The target was a helix-turn-helix conjugative transposon-like domain-containing protein from Bacillota.

Target sequence: MNKQNVLPFPIIVLAVQGDVMAMNQILKHFEHYMIKLSQKTLFDEFGNPYIHVEPEIKRTLETKLIMAILNFELI

Starting minibinder sequence: NEKFLKSLKDFFEEAGSEDEVDLAELGIEYVKAKESGDEETARKLLEEIRKLMEELEKSDPDGVELFRTFFDLIVEQYEQ

Co-folded model of the target and the binder:
Amino acid sequence: MNKQNVLPFPIIVLAVQGDVMAMNQILKHFEHYMIKLSQKTLFDEFGNPYIHVEPEIKRTLETKLIMAILNFELI
Amino acid sequence: NEKFLKSLKDFFEEAGSEDEVDLAELGIEYVKAKESGDEETARKLLEEIRKLMEELEKSDPDGVELFRTFFDLIVEQYEQ
Repeated sequence: MNKQNVLPFPIIVLAVQGDVMAMNQILKHFEHYMIKLSQKTLFDEFGNPYIHVEPEIKRTLETKLIMAILNFELI
Repeated sequence: NEKFLKSLKDFFEEAGSEDEVDLAELGIEYVKAKESGDEETARKLLEEIRKLMEELEKSDPDGVELFRTFFDLIVEQYEQ
């Protein structure tokens, strides 16, 4: 099934120019991806697995994505 | 846009997404080839990039979407 939540070009343009609302929209669009990338499987004292999101990793990924977008040049 | 692709490569490295690091590296080489006027190399790299994206769509559709979102714009800038 085709996803219909494609980022609109005008939002990308605004984010590249530093618009905070547009940047937050892009971050929200990819948030599930960054959460997935930040997850680790840990084990409790009984050896049972559980999923833990590492907030420091998620924040680092958000920062790097923001920096990448601010480096994007529309010509 | 080489700086952008290097920044995106850094994102994928932090994420541990090794195949998407390869995508970003191919993208960097594509931009270099286009800027140097090496159209044959650029064409081959674009073909490699699209093939790799198709393969990775099965295992990491989100990572491919992130790369494609910006890379398609880069290609349009050079191919128009």

All structures and effects on binding described here were computed from a model of the interface, and none was measured.

## Variant 1

S17L+F70Y+L73I+Q77L was computed to be unfavorable relative to the starting design, which remained the parent sequence until a variant improved on it. In the binder, Leu17 reached target Leu37 and Ile73 kept the partners of the old leucine. However, Tyr70 lost contact with target Ile69, and Leu77 could not make the glutamine's hydrogen bond to the backbone of target Glu73. Those losses may have outweighed the added packing.

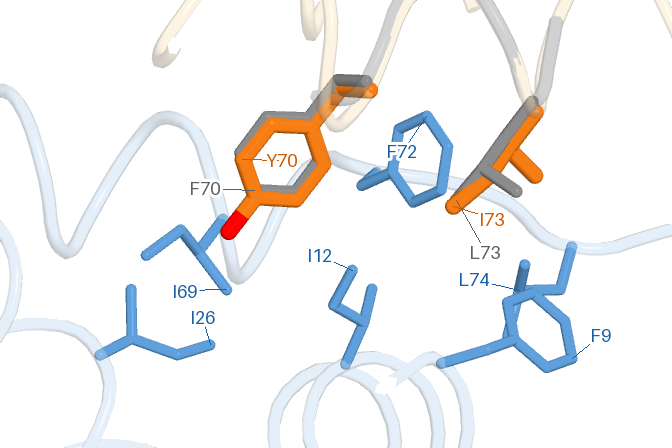
L73I and F70Y near target Phe9, Ile12, Ile69 and Phe72, with old side chains in gray, new ones in orange and target residues in blue. Only one of the repeated predictions is pictured each time, with dashes for its possible hydrogen bonds; only those that persist from model to model count as bonds in the text.

## Variant 2

E14D+D62S was predicted to be harmless, but brought no gain and was not kept. The binder's shorter Asp14 no longer reached target Thr60 or Leu61, though it formed a salt bridge with Lys64. Ser62 stayed against target Tyr33 while giving up a hydrogen bond to His32 and a salt bridge with Lys36. One ion pair may have compensated for the other.

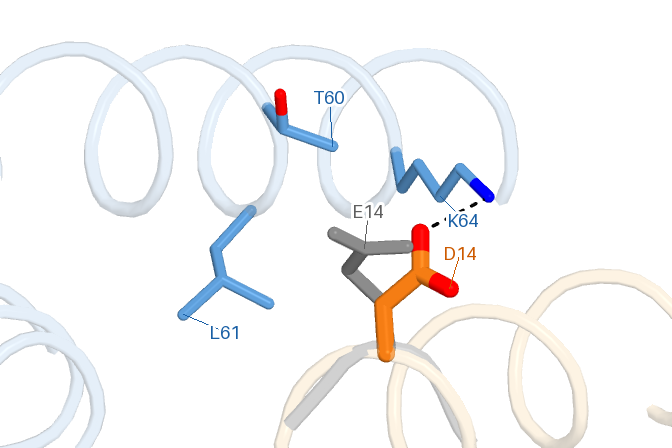
E14D beside target Thr60, Leu61 and Lys64.

## Variant 3

Predicted binding was essentially unchanged by D60R+E65Q. Binder Asp60 and Glu65 had hydrogen-bonded to target Tyr33 and His29, respectively. Arg60 found no lasting partner, and Gln65 only grazed the surface. These polar contacts apparently contributed little, as is common where water can take a partner's place.

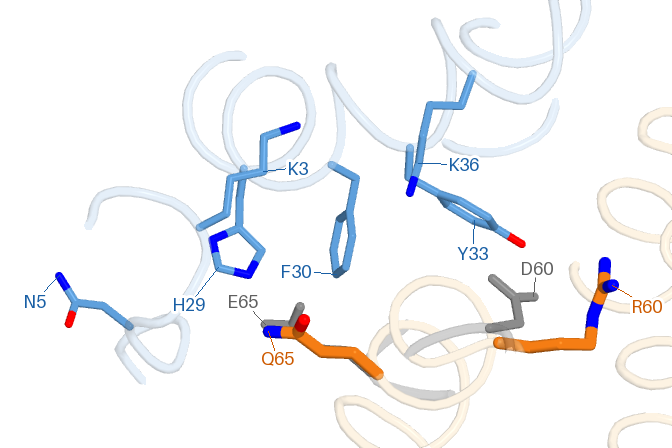
E65Q and D60R with target His29, Phe30, Tyr33 and Lys36.

## Variant 4

N1L+F11V+E14R+F70Y was predicted to be very harmful. Binder Phe11 had lain among target Tyr33, Met34, Leu37, Leu61, Lys64 and Leu65, whereas the small valine reached only Lys64. Arg14 also brought a positive charge close to that same lysine. A vacated hydrophobic site and charge repulsion were both plausible causes, although neither was tested alone.

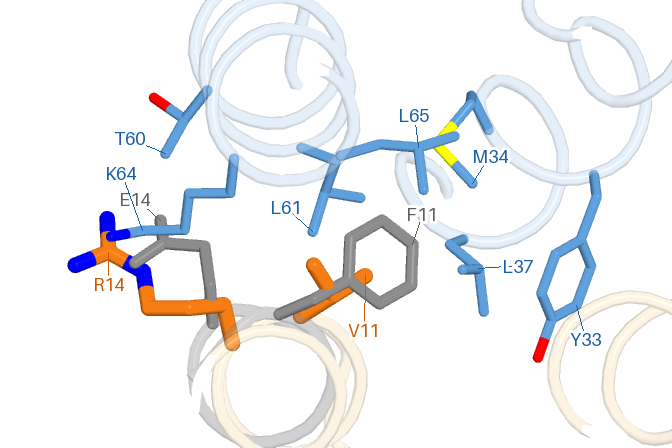
F11V and E14R among target Tyr33, Met34, Leu37, Leu61, Lys64 and Leu65.

## Variant 5

The pair S17L+E65D was computed to be neutral. Binder Leu17 settled against target Leu37, while Asp65 preserved the hydrogen bond to target His29 but lost the longer glutamate's packing against His29 and Phe30. The salt bridge from binder Asp10 to target Lys64 also disappeared, so gains and losses may have cancelled.

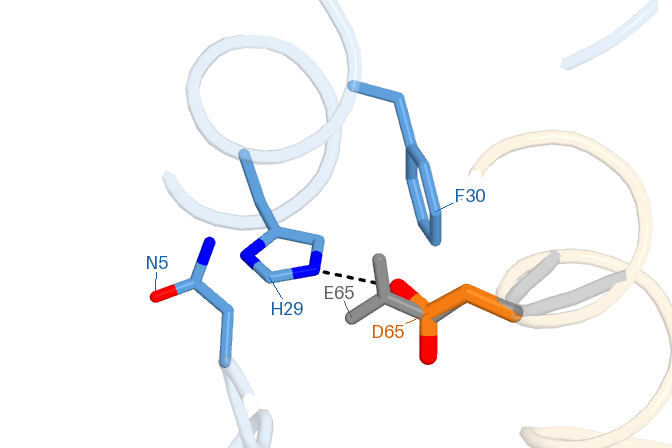
E65D near target Asn5, His29 and Phe30.

## Variant 6

S7V+E14R+F70Q+L73F was computed to be strongly unfavorable. The binder shifted on the target: positions 70 and 73 left the patch formed by target Phe9, Ile12, Ile69 and Phe72 and moved toward Val6, while binder Val7 now met target Phe72. Replacing an aromatic ring with polar glutamine may have loosened the original arrangement, but the shift could not be assigned to one edit.

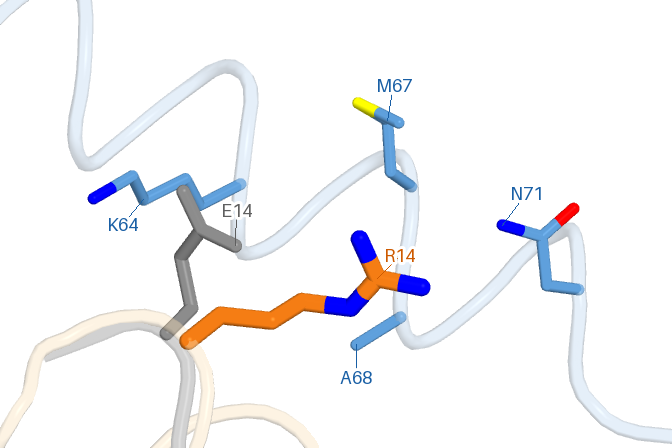
E14R with target Lys64, Met67, Ala68 and Asn71, the old binder superimposed on the new pose.

## Variant 7

The combination E14R+D62E+L66N+Q77D was predicted to be severely harmful. The binder could not be placed reliably, so its new contacts were unknown. In the parent sequence, Leu66 had rested against target Phe30 and Leu65, a nonpolar setting likely to suit asparagine poorly, and Glu14 had supplied a negative charge beside target Lys64.

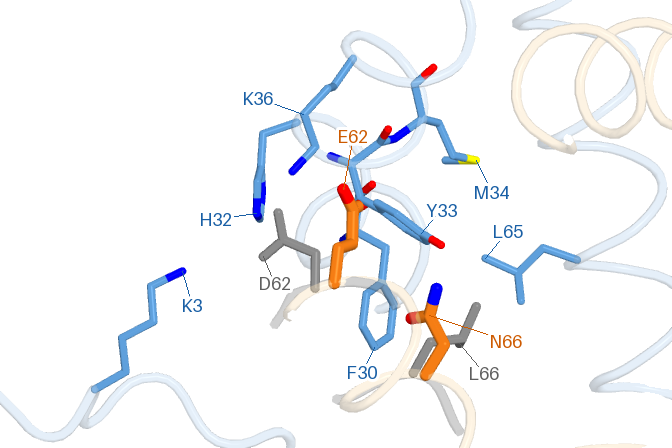
L66N and D62E overlaid on the parent pose, near target Phe30, His32, Tyr33, Lys36 and Leu65.

## Variant 8

K3G+S7T made no appreciable difference to predicted binding. Both binder positions lost contact with target Asn71, and Thr7 lay against target Met67 and Ala68. Elsewhere, binder Phe70 gained packing with target Ile12 and Val16, while binder Asp10 lost its salt bridge. The contacts to Asn71 appeared replaceable.

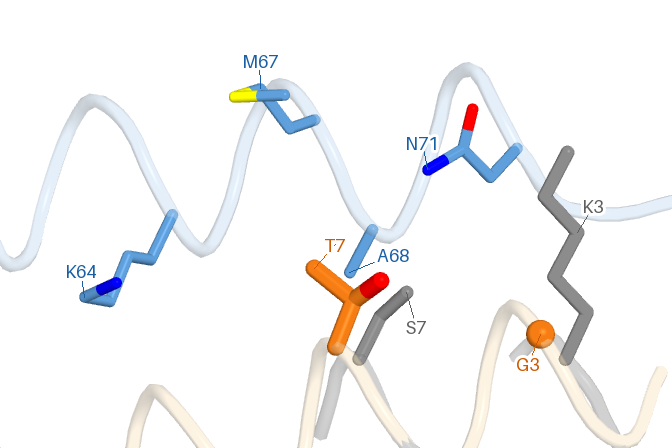
S7T and K3G near target Lys64, Met67, Ala68 and Asn71.

## Variant 9

On its own, S7A was predicted to be harmless, and the parent sequence stayed as it was. Removing the binder's hydroxyl eliminated a hydrogen bond to target Asn71 but preserved the packing against Ala68. A small side chain seemed sufficient here, with or without that bond.

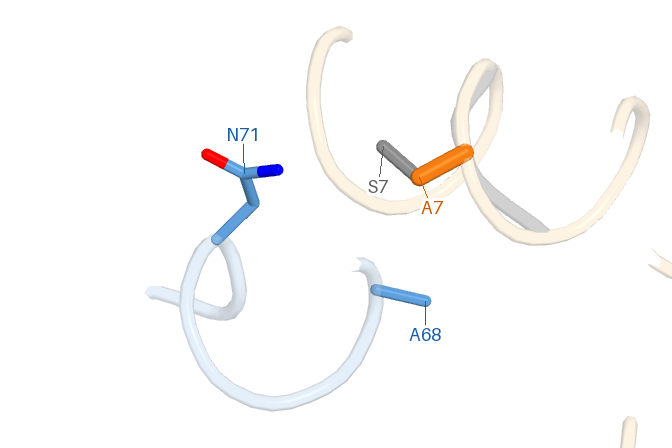
S7A beside target Ala68 and Asn71.

## Variant 10

The single edit F4I was computed to be unfavorable. Binder Ile4 still touched target Ala68 and Phe72, but neighboring contacts lapsed, including those of binder Asn1 with target Phe72 and binder Lys3 with target Asn71. The broad aromatic ring probably seated this end of the first helix better than a branched aliphatic group could.

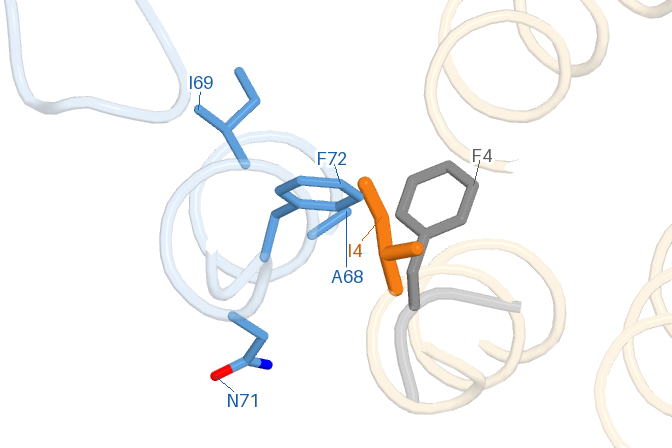
F4I against target Ala68, Ile69, Asn71 and Phe72.

## Variant 11

N1R+K3A+S7F+Q77D was predicted to be harmful. Binder Phe7 spread across target Met67, Ala68 and Asn71, but Arg1 and Ala3 made only glancing contact and Asp77 had no stable partner. Both hydrogen bonds to the backbone of target Glu73 were lost, which the larger ring apparently did not make up for.

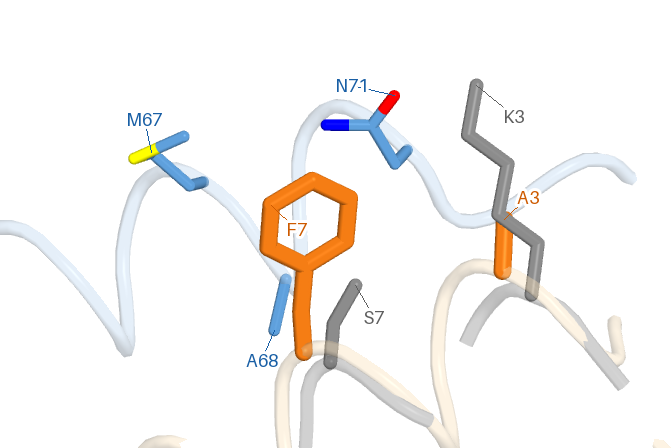
S7F and K3A beside target Met67, Ala68 and Asn71.

## Variant 12

S7A+I74K was computed to be favorable and became the parent sequence. Binder Lys74 kept the isoleucine's contact with target Phe72 and added a hydrogen bond to the backbone of Glu73, while binder Asn1 lost its own bond there. Because S7A alone had been neutral, the gain probably came from I74K. Lysine suits such a site because its methylene groups can lie against a ring while its amino group reaches a carbonyl.

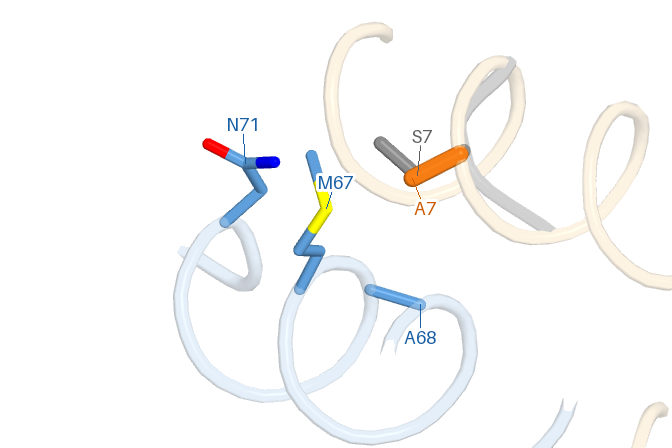
S7A with target Met67, Ala68 and Asn71.

## Variant 13

Against the new parent sequence, F4M+D10S+E14A+L66R was predicted to be highly harmful. No dependable model of the complex emerged. The edits removed the binder's ring beside target Phe72 and both acids near target Lys64, and put a charge where leucine had met target Phe30 and Leu65. Any of these could have contributed.

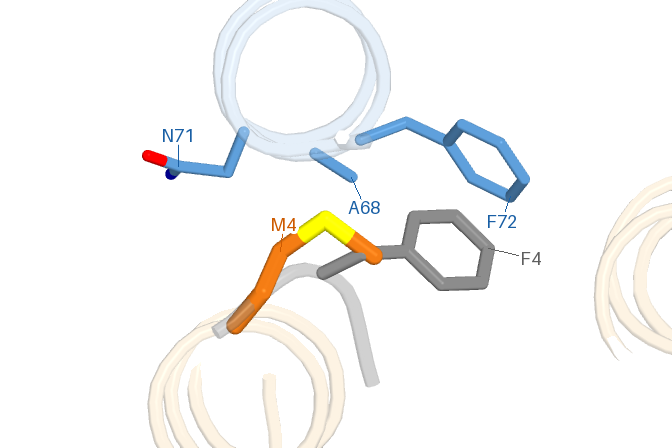
F4M overlaid on the parent pose, near target Ala68, Asn71 and Phe72.

## Variant 14

E14W+D62L+F70Y+Q77F was computed to be unfavorable. Binder Leu62 could not reproduce the aspartate's polar contacts with target His32 and Lys36. Despite their size, Trp14 lost target Leu61, and Tyr70 lost target Ile12 and Ile69. Binder positions 74 and 77 also stopped bonding to the backbone of target Glu73, suggesting that added bulk was a poor substitute for fit.

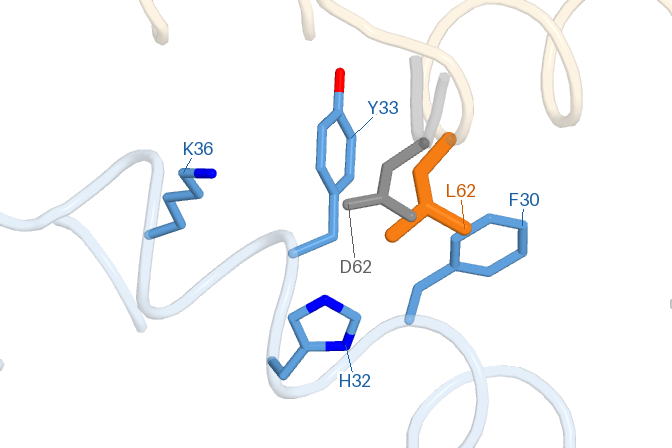
D62L among target Phe30, His32, Tyr33 and Lys36.

## Variant 15

For F11E+A15W+D62H+L66I, the computed effect was sharply unfavorable. The binder's placement was too uncertain to read contacts from. In the parent arrangement, Glu11 would have carried a charge into the phenylalanine's largely hydrophobic site, and Trp15 might have crowded target Leu37, which alanine already reached.

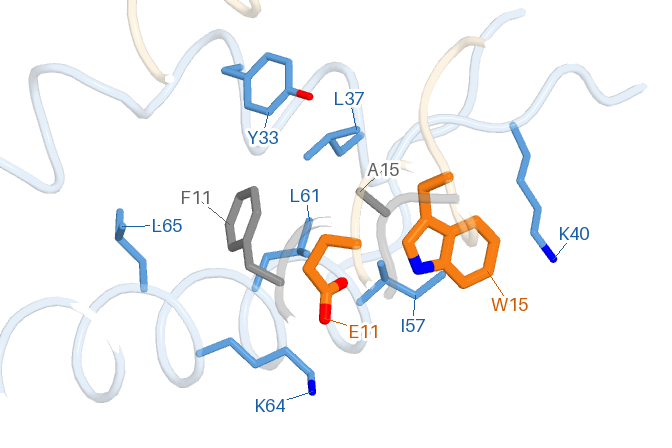
F11E and A15W overlaid on the parent pose, near target Tyr33, Leu37, Leu61, Lys64 and Leu65.

## Variant 16

S59T was predicted to be harmless and was not carried forward. Neither serine nor threonine at this position in the binder's third helix held a contact with the target, consistent with the lack of effect. New contacts between binder Asn1 and target Glu73 brought no evident benefit.

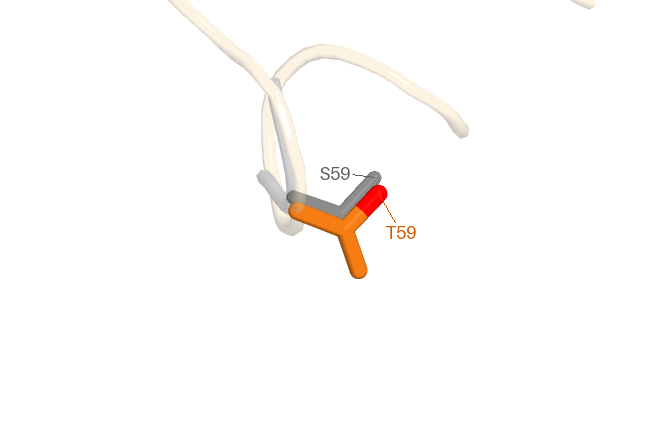
S59T, with no target residue close enough to be drawn.

## Variant 17

N1S was predicted to be helpful and joined the parent sequence. Like the asparagine before it, the binder's terminal serine only brushed target Glu73. The contacts did not explain the improvement.

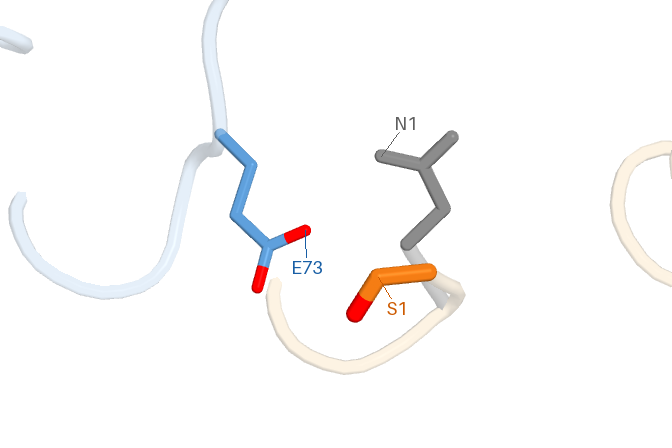
N1S near target Glu73.

## Variant 18

At the same position, S1M was computed to be unfavorable. Binder Met1 reached target Phe72, but binder Lys74 lost its packing against that ring and Gln77 lost contact with target Leu74. Methionine may have competed for a surface that the fourth helix already used well.

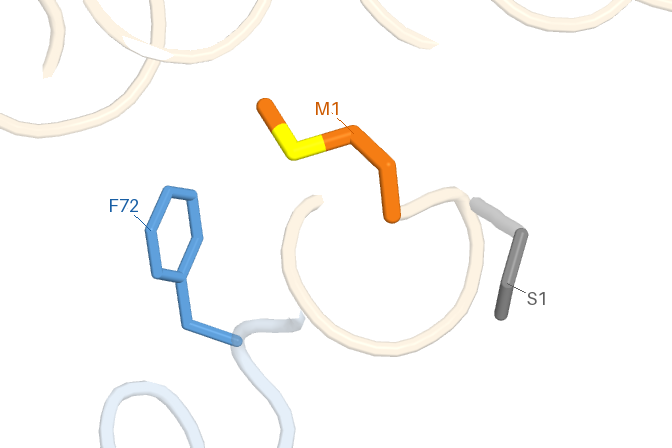
S1M beside target Phe72, the old binder superimposed on the new pose.

## Variant 19

L5F+S17L+E48K+L73I was predicted to be helpful, and all four edits were kept. Binder Leu17 packed against target Leu37, which serine had scarcely reached, and Ile73 added target Ile12 to its contacts with Phe9 and Phe72. Binder Phe5 and Lys48 made no persistent contact with the target. Better hydrophobic coverage may have helped, but S17L had appeared in a neutral variant and, with L73I, in an unfavorable one. Any benefit therefore depended on the accompanying sequence, and indirect effects of L5F or E48K remained possible.

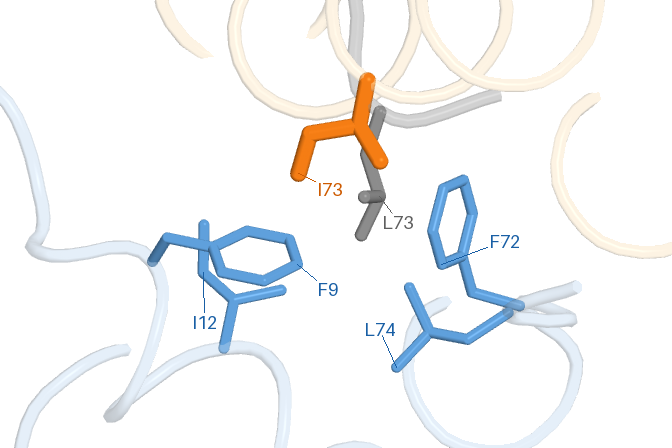
L73I among target Phe9, Ile12, Phe72 and Leu74.

## The resulting design

Variant 19 was the best design overall. It carried N1S+L5F+S7A+S17L+E48K+L73I+I74K and was computed to be far more favorable than the start, with a confidently modelled interface.

Final sequence: SEKFFKALKDFFEEAGLEDEVDLAELGIEYVKAKESGDEETARKLLEKIRKLMEELEKSDPDGVELFRTFFDIKVEQYEQ

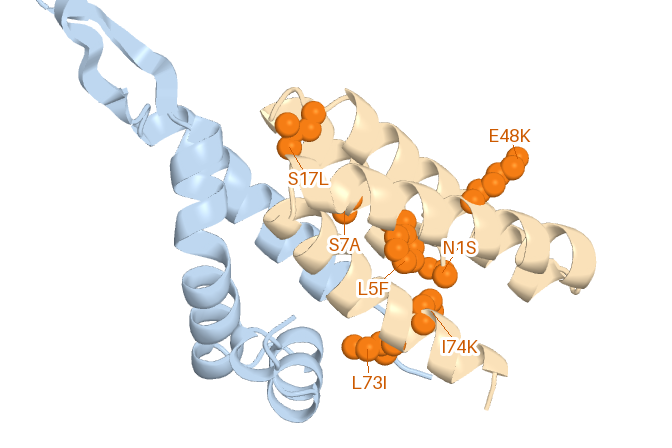
The whole final complex, with the target in pale blue, the binder in pale orange and side chains that differ from the start as orange spheres.

The predictions favored a binder whose first and fourth helices presented a closely fitted hydrophobic face. On the first helix, this meant aromatic Phe4 against target Ala68, Ile69 and Phe72, and Phe11 among target Tyr33, Met34, Leu37, Leu61 and Leu65, with a small residue sufficient at position 7. On the fourth, Leu66 met target Phe30 and Leu65, while Phe70 and Ile73 together covered target Phe9, Ile12, Ile69 and Phe72. Binder Leu17 extended this face from a loop.

Around that core, the predictions favored binder Lys74 reaching the backbone of target Glu73, and serine over asparagine or methionine at binder position 1. The best design also retained acids at positions 10 and 14 beside target Lys64, whereas hydrogen bonds from binder positions 7, 60, 62 and 65 could be lost at little predicted cost.

The predictions argued directly against isoleucine at binder position 4. They also disfavored every variant that replaced binder Phe11, Leu66, Phe70 or Gln77, or put arginine at position 14, although those edits always came with others and their individual costs remained uncertain.